The target is a DUF5666 domain-containing protein from Pseudomonadota.

Target sequence: MKTTIVTAIAAFSLGSALAFAHHGGSMYPRDREVVLEDAVVVEFMFVNPHARLRFTWVDEAGLEAEWEGELSGSNELVRSRIYPDLVAAGDRITVKGYPHDSVPRNMRLISITFPDGREVPLP

Starting minibinder sequence: ELEELYERLSPADQRFVDRFYRRYLRVYERYLLRGQPERFFEASDRASDRFLEEVFRRPRRSARSFRILFEILYYFILFMDYLYDYYFYQ

Here is the predicted structure of the unmutated complex.
Amino acid sequence: MKTTIVTAIAAFSLGSALAFAHHGGSMYPRDREVVLEDAVVVEFMFVNPHARLRFTWVDEAGLEAEWEGELSGSNELVRSRIYPDLVAAGDRITVKGYPHDSVPRNMRLISITFPDGREVPLP
Amino acid sequence: ELEELYERLSPADQRFVDRFYRRYLRVYERYLLRGQPERFFEASDRASDRFLEEVFRRPRRSARSFRILFEILYYFILFMDYLYDYYFYQ
């Protein structure tokens, strides 16, 4: 088995894992998951140490506001074959994730569901 | 698999991948061949970040070309993860 070398990812290292380790998960408490249906993508920012998704969402009162979802860093997304073409501006999606504990309209994303019902988990 | 993906790229995108490969090869020769695997993986991570920065700089790349370049990056990351396990988790 030559030169072939297998990796499982211990080096989560640098971006996201350090952030979580330093905050212990307190920024995005996992005790309440939210699902925002019919969000409209503004921009998918494929950057380190965290990718970000900007989208608009209309609440029950009919008020439209912009939200920002935090994702993993680029290498983690690529490991799951999540690329910048996952979504495009104007796409209608459902987002699921954990709200930020103190910054409004911010959340850690855990999945995106497309109009055909296909759910894509986010690492 | 990588050869097939590479062959589907335009010559300009092939040159982009060639530059990335040469950058990676220099990191390998500088660190891994000299018994410094920790420094090798740190430098390889920086090379991957630079790939991402540079792939967005070209203003007129087709959606198909972007996808092929990201598939190439995916296989590179899998290989680097594989090497990491060999050096640190055997």

Every structure here is computed, and every effect on binding is judged from a prediction model's assessment of the interface, not from measurement.

The first mutant combines E71Q and D85N, and the modelled interface deteriorates sharply. In helix 4 of the parent, E71 forms a salt bridge with target R81 and both hydrogen-bonds to and packs against target Y83. Neutral glutamine keeps only the packing. The pose shifts, and the hydrogen bond to R81 passes from binder Y75 to Y74. Binder position 85 has no stable contact either way, so the lost charge at 71 is the likelier cause.

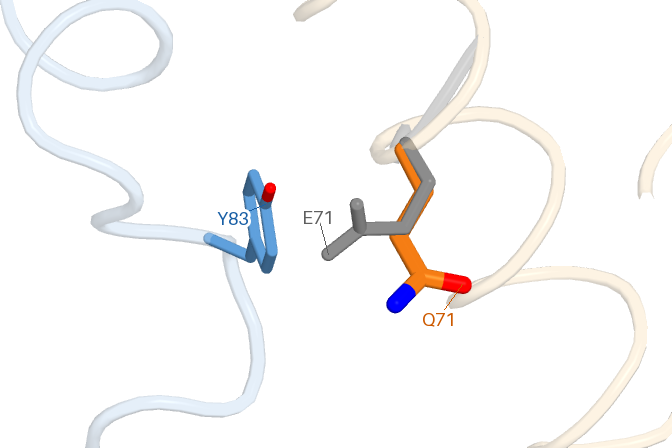
E71Q beside target Y83, with the old side chain in gray, the new one in orange and target residues in blue. Dashes in these pictures mark polar contacts in a single prediction; a bond that most other predictions lack is treated as absent in the text.

Y82L with L83F is predicted to weaken binding. Neither helix 4 position holds the target steadily before or after, and although the binder moves, the contacts do not explain the loss.

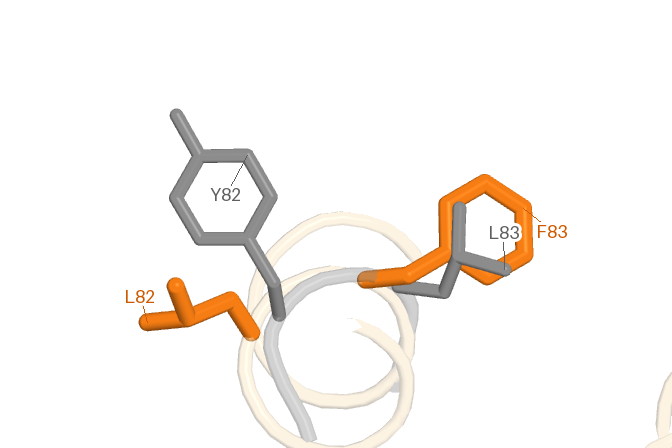
Y82L and L83F, with no target residue near enough to be drawn.

R67W and Y82W together are expected to reduce affinity greatly. The parent's R67, in helix 4, lies against target Y83 and pairs with target D85, whereas binder Y82 has no lasting partner. Tryptophan offers a broad packing surface but cannot form a salt bridge, which may be why this mutant cannot be placed reliably on the target.

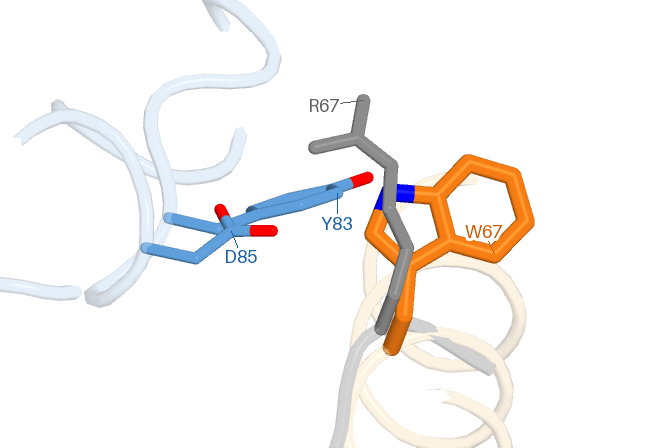
R67W with target Y83 and D85.

The mutant carrying Y74F and Y75K is inferior by the score. Phenylalanine at 74 preserves the tyrosine's packing on target V78, R79 and R81, but lysine at 75 loses the hydrogen bond to R81 and brings a positive charge to an arginine-rich region. That is a plausible cost, and a new contact between binder L52 and target S74 in the shifted pose does not offset the loss.

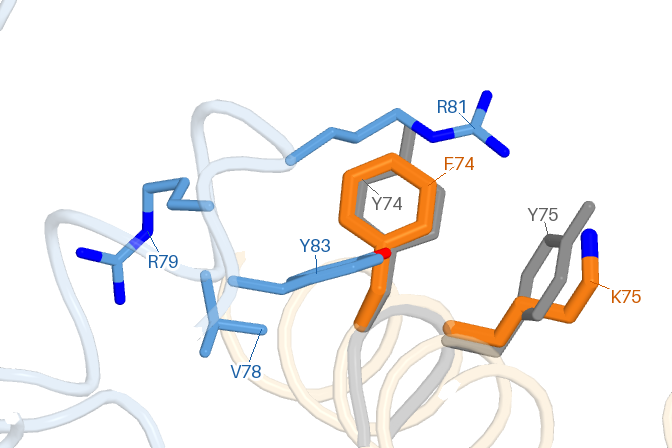
Y74F and Y75K with target V78, R79, R81 and Y83.

With M80L and L83F, predicted binding is reduced. These helix 4 swaps alter the pose, yet neither old nor new side chains engage the target consistently. L83F has now appeared in two weaker mutants, though never alone.

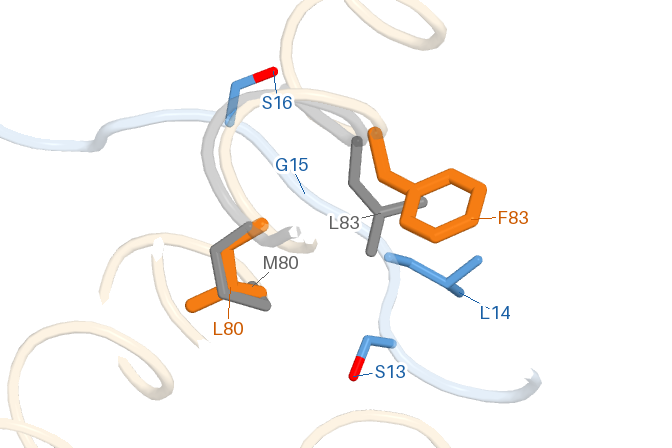
M80L and L83F near target S13, L14, G15 and S16.

Pairing R67W with D81Q makes the modelled interface deteriorate severely, and no dependable pose emerges. The swaps remove the charges behind the salt bridges from binder R67 to target D85 and from binder D81 to target R79. Since R67W also featured in an earlier large loss, the share due to D81Q is unknown.

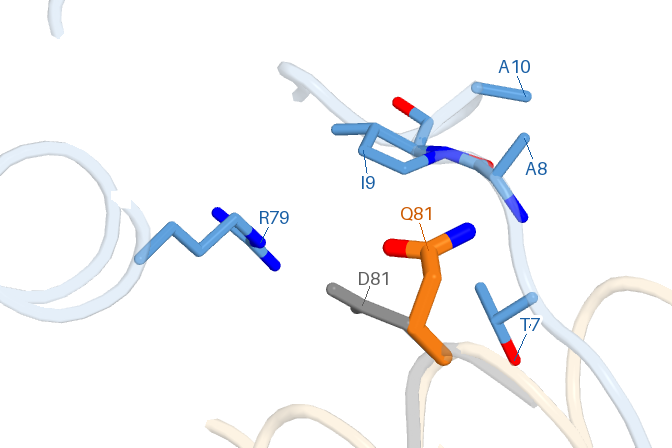
D81Q with target R79 and the stretch from T7 to A10.

F41L with D85Y is expected to enhance affinity. Binder position 41, in helix 3, has no steady hold on the target as either residue. In helix 4, the previously unengaged D85 becomes a tyrosine that packs on target F12 in a shifted pose. An aromatic ring suits a phenylalanine better than a carboxylate does, but the gain cannot be assigned to one swap. This mutant becomes the parent, and both swaps are carried forward.

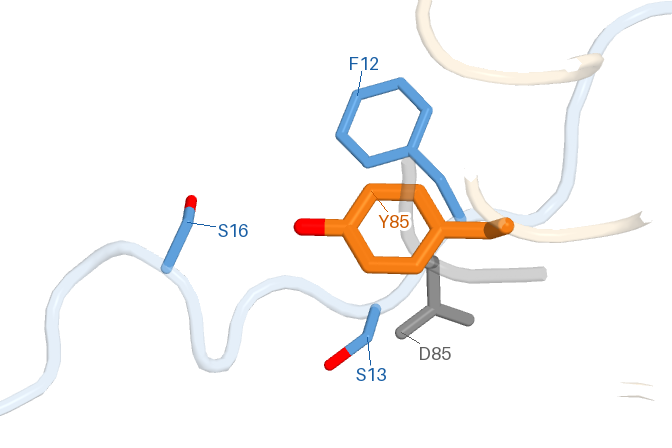
D85Y with target F12, S13 and S16.

S48L and E71M are predicted to weaken binding greatly. Binder S48, in helix 3, only grazes target N75, while E71 makes the salt bridge to target R81 and the hydrogen bond to Y83. Methionine cannot stand in for that carboxylate, which probably contributes to the lack of a well-defined complex.

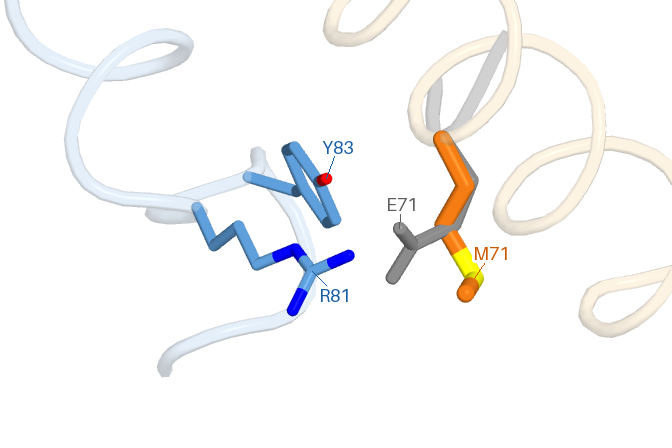
E71M with target R81 and Y83.

The mutant with E71D and D81N is far inferior by the score, and its placement is uncertain. Aspartate retains the charge at 71 but is a carbon shorter, so it may fail to reach target R81 and Y83. Asparagine neutralizes binder D81, which in this parent pairs with target R79 and also rests against F12. Either change could be responsible.

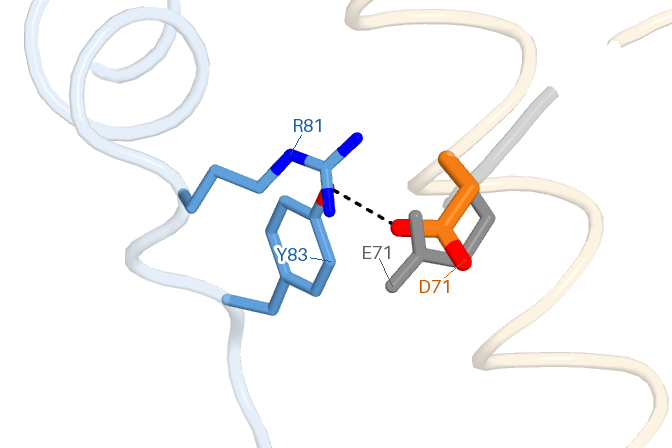
E71D with target R81 and Y83.

Combining F70L with E71M is expected to reduce affinity steeply, again without a trustworthy pose. The ring of binder F70 sits among target F46, V78, Y83 and P84, a largely nonpolar patch that leucine may cover less fully. However, E71M has already accompanied a similar loss, so this says little about leucine itself.

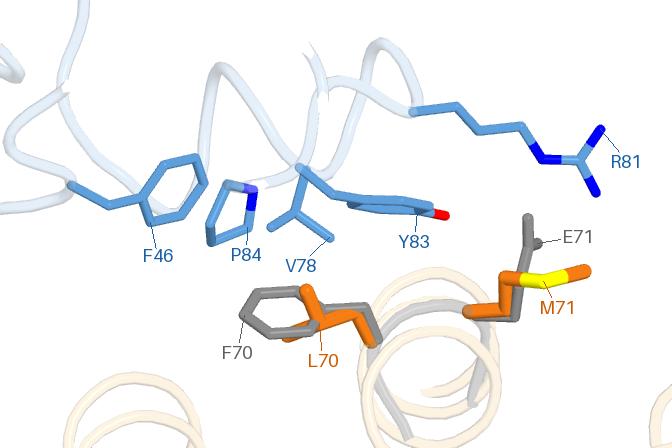
F70L and E71M with target F46, V78, R81, Y83 and P84.

E3Q and D18S leave predicted binding essentially unchanged, and the parent is retained. These positions, in helices 1 and 2, have no persistent contact with the target. The pose nevertheless shifts and binder Y85 leaves target F12, suggesting that this contact is dispensable.

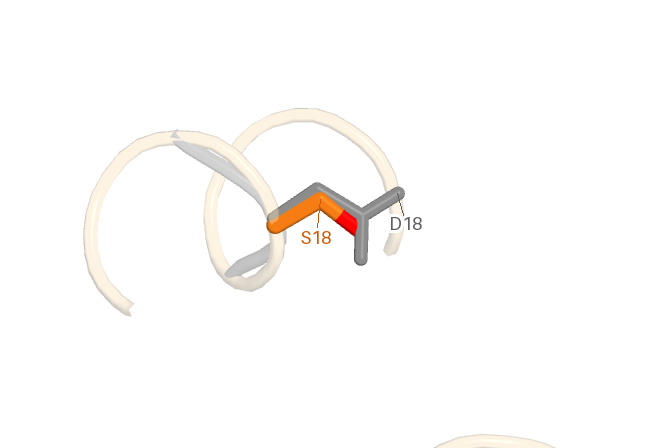
D18S, with no target residue close enough to show.

With D45A and D81R, the modelled interface deteriorates markedly. Binder D45, in helix 3, brushes target N75 and R79, and alanine keeps only the light touch on N75. Arginine at 81 packs on target R79 but replaces a salt bridge with neighbouring positive charges, so repulsion is a likely explanation. As the binder moves, its I77 loses target N75 and its Y85 loses F12.

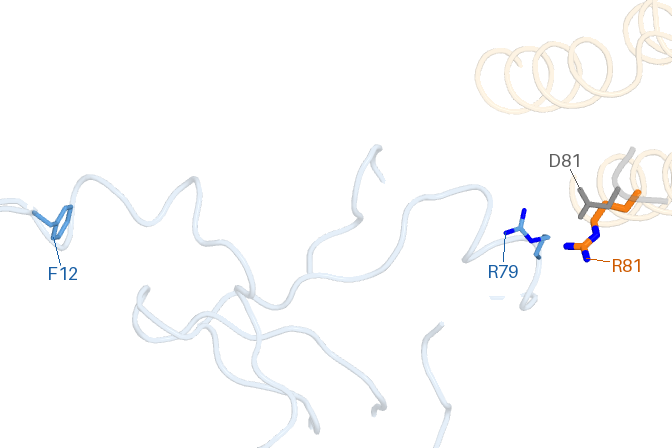
D81R with target F12 and R79.

S48R together with L73V is predicted to weaken binding substantially. The arginine packs on target N75, which serine scarcely reached, and valine in helix 4 still meets target V78. The damage seems to lie elsewhere in the shifted pose: binder L52 gains N75, but binder D49, F70 and I77 lose target N48, F46 and N75, respectively. A longer side chain at 48 or a shorter one at 73 may unseat the helices.

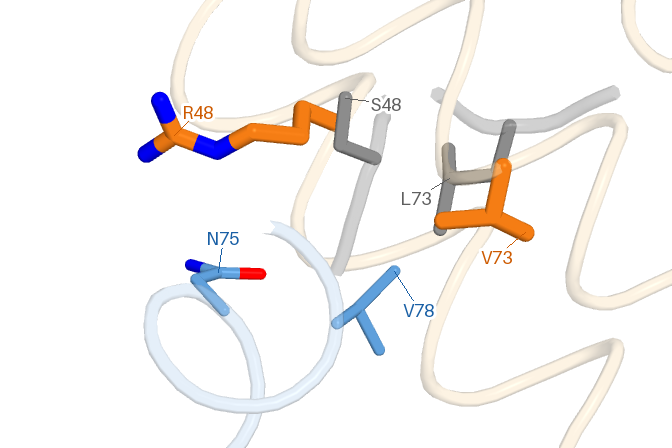
L73V and S48R with target N75 and V78.

For Y21L with L73D, predicted binding is greatly reduced and no convincing pose is found. Binder Y21, in helix 2, has no regular target partner, whereas L73 packs on target V78. Placing a charge against that nonpolar side chain is probably costly, although an effect of Y21L on the binder's fold cannot be excluded.

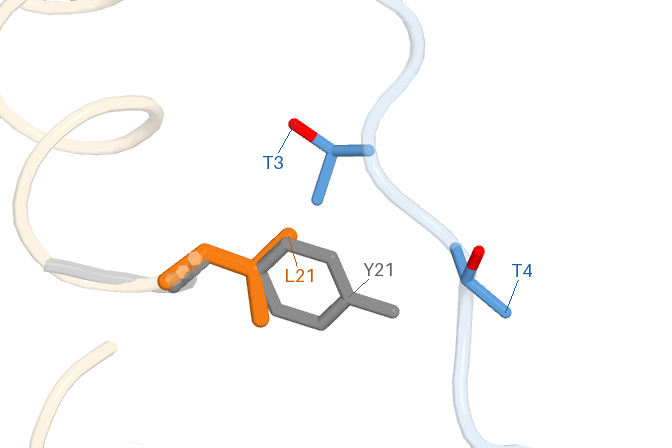
Y21L near target T3 and T4.

F56Y and F66W give a mutant that is inferior by the score. In the parent, F56 in helix 3 packs on target F46 and P84, and F66 in helix 4 also meets P84. Tyrosine keeps only F46, tryptophan finds no stable contact, and binder Y85 loses target F12 as the pose changes. The larger rings appear to fit poorly around the proline.

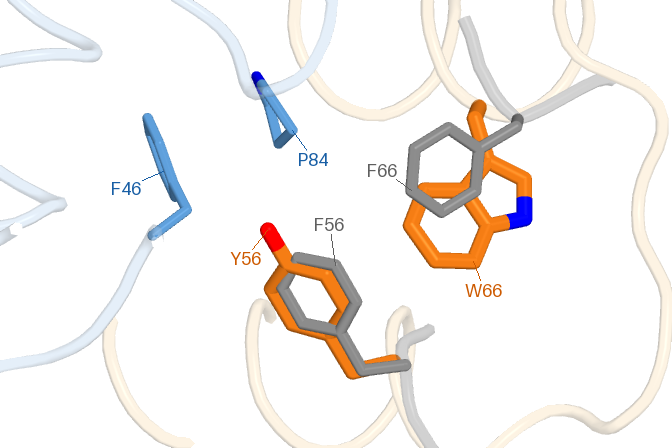
F56Y and F66W with target F46 and P84.

With D49T and F70Y, the modelled interface improves. In helix 3, threonine keeps the aspartate's hydrogen bond to target N48 and adds one to N75, its hydroxyl being able both to donate to and accept from asparagine amides. Tyrosine at 70 stays on target Y83 and P84 but gives up F46 and V78, while binder F66 loses P84. The added hydrogen bond is the more visible gain, but the swaps are not separated, and both are kept.

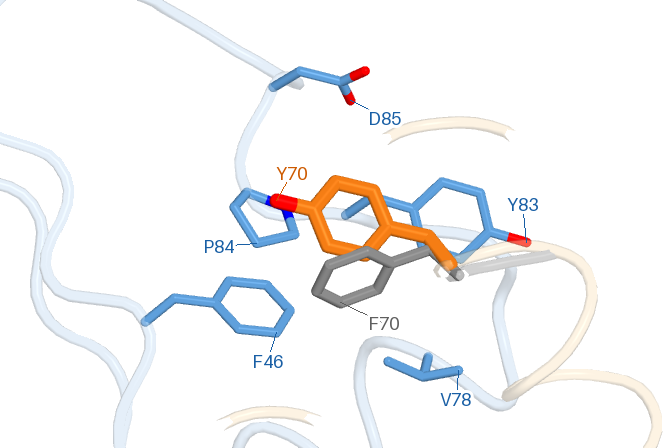
F70Y with target F46, V78, Y83, P84 and D85.

This last mutant is the best overall. It carries F41L, D49T, F70Y and D85Y, has a confidently modelled interface and is far superior to the starting design by the score.

Final sequence: ELEELYERLSPADQRFVDRFYRRYLRVYERYLLRGQPERFLEASDRASTRFLEEVFRRPRRSARSFRILYEILYYFILFMDYLYYYYFYQ

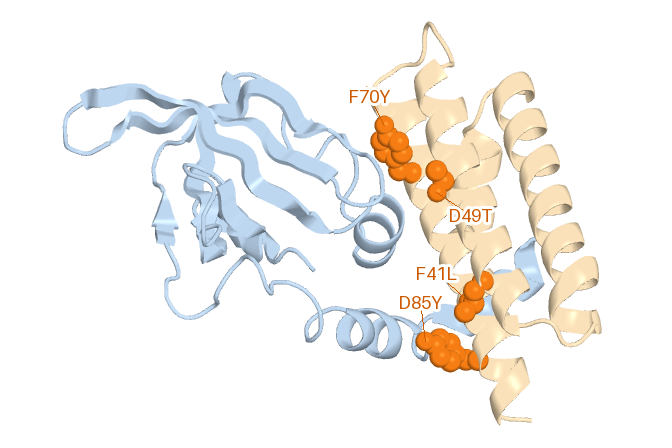
The final complex, with the target in pale blue, the binder in pale orange and side chains that differ from the start as orange spheres.

The predictions favor a binder whose helix 4 complements the target's charges: glutamate at 71 for target R81 and Y83, aspartate at 81 for target R79, and arginine at 67 for target D85 and Y83. Between these, they favor nonpolar and aromatic packing, with binder Y70 on target Y83 and P84, binder L73, Y74 and I77 around target V78 and R79, and binder Y75 hydrogen-bonded to target R81. Helix 3 covers target F46 with L52 and F56, the latter also reaching P84, and engages target N48 and N75 through a small polar T49, with the backbone of binder D45 also bonding to N75. Binder Y85 is retained, but its contact with target F12 is not a steady feature of the final interface.

The predictions disfavor neutralizing the charged anchors, shortening E71, placing positive charge near the target's arginines, shrinking or charging L73, and adding bulk at binder positions 48, 56 and 66. Because every swap comes with a partner, these preferences remain inferences, best supported where different mutants at one position agree.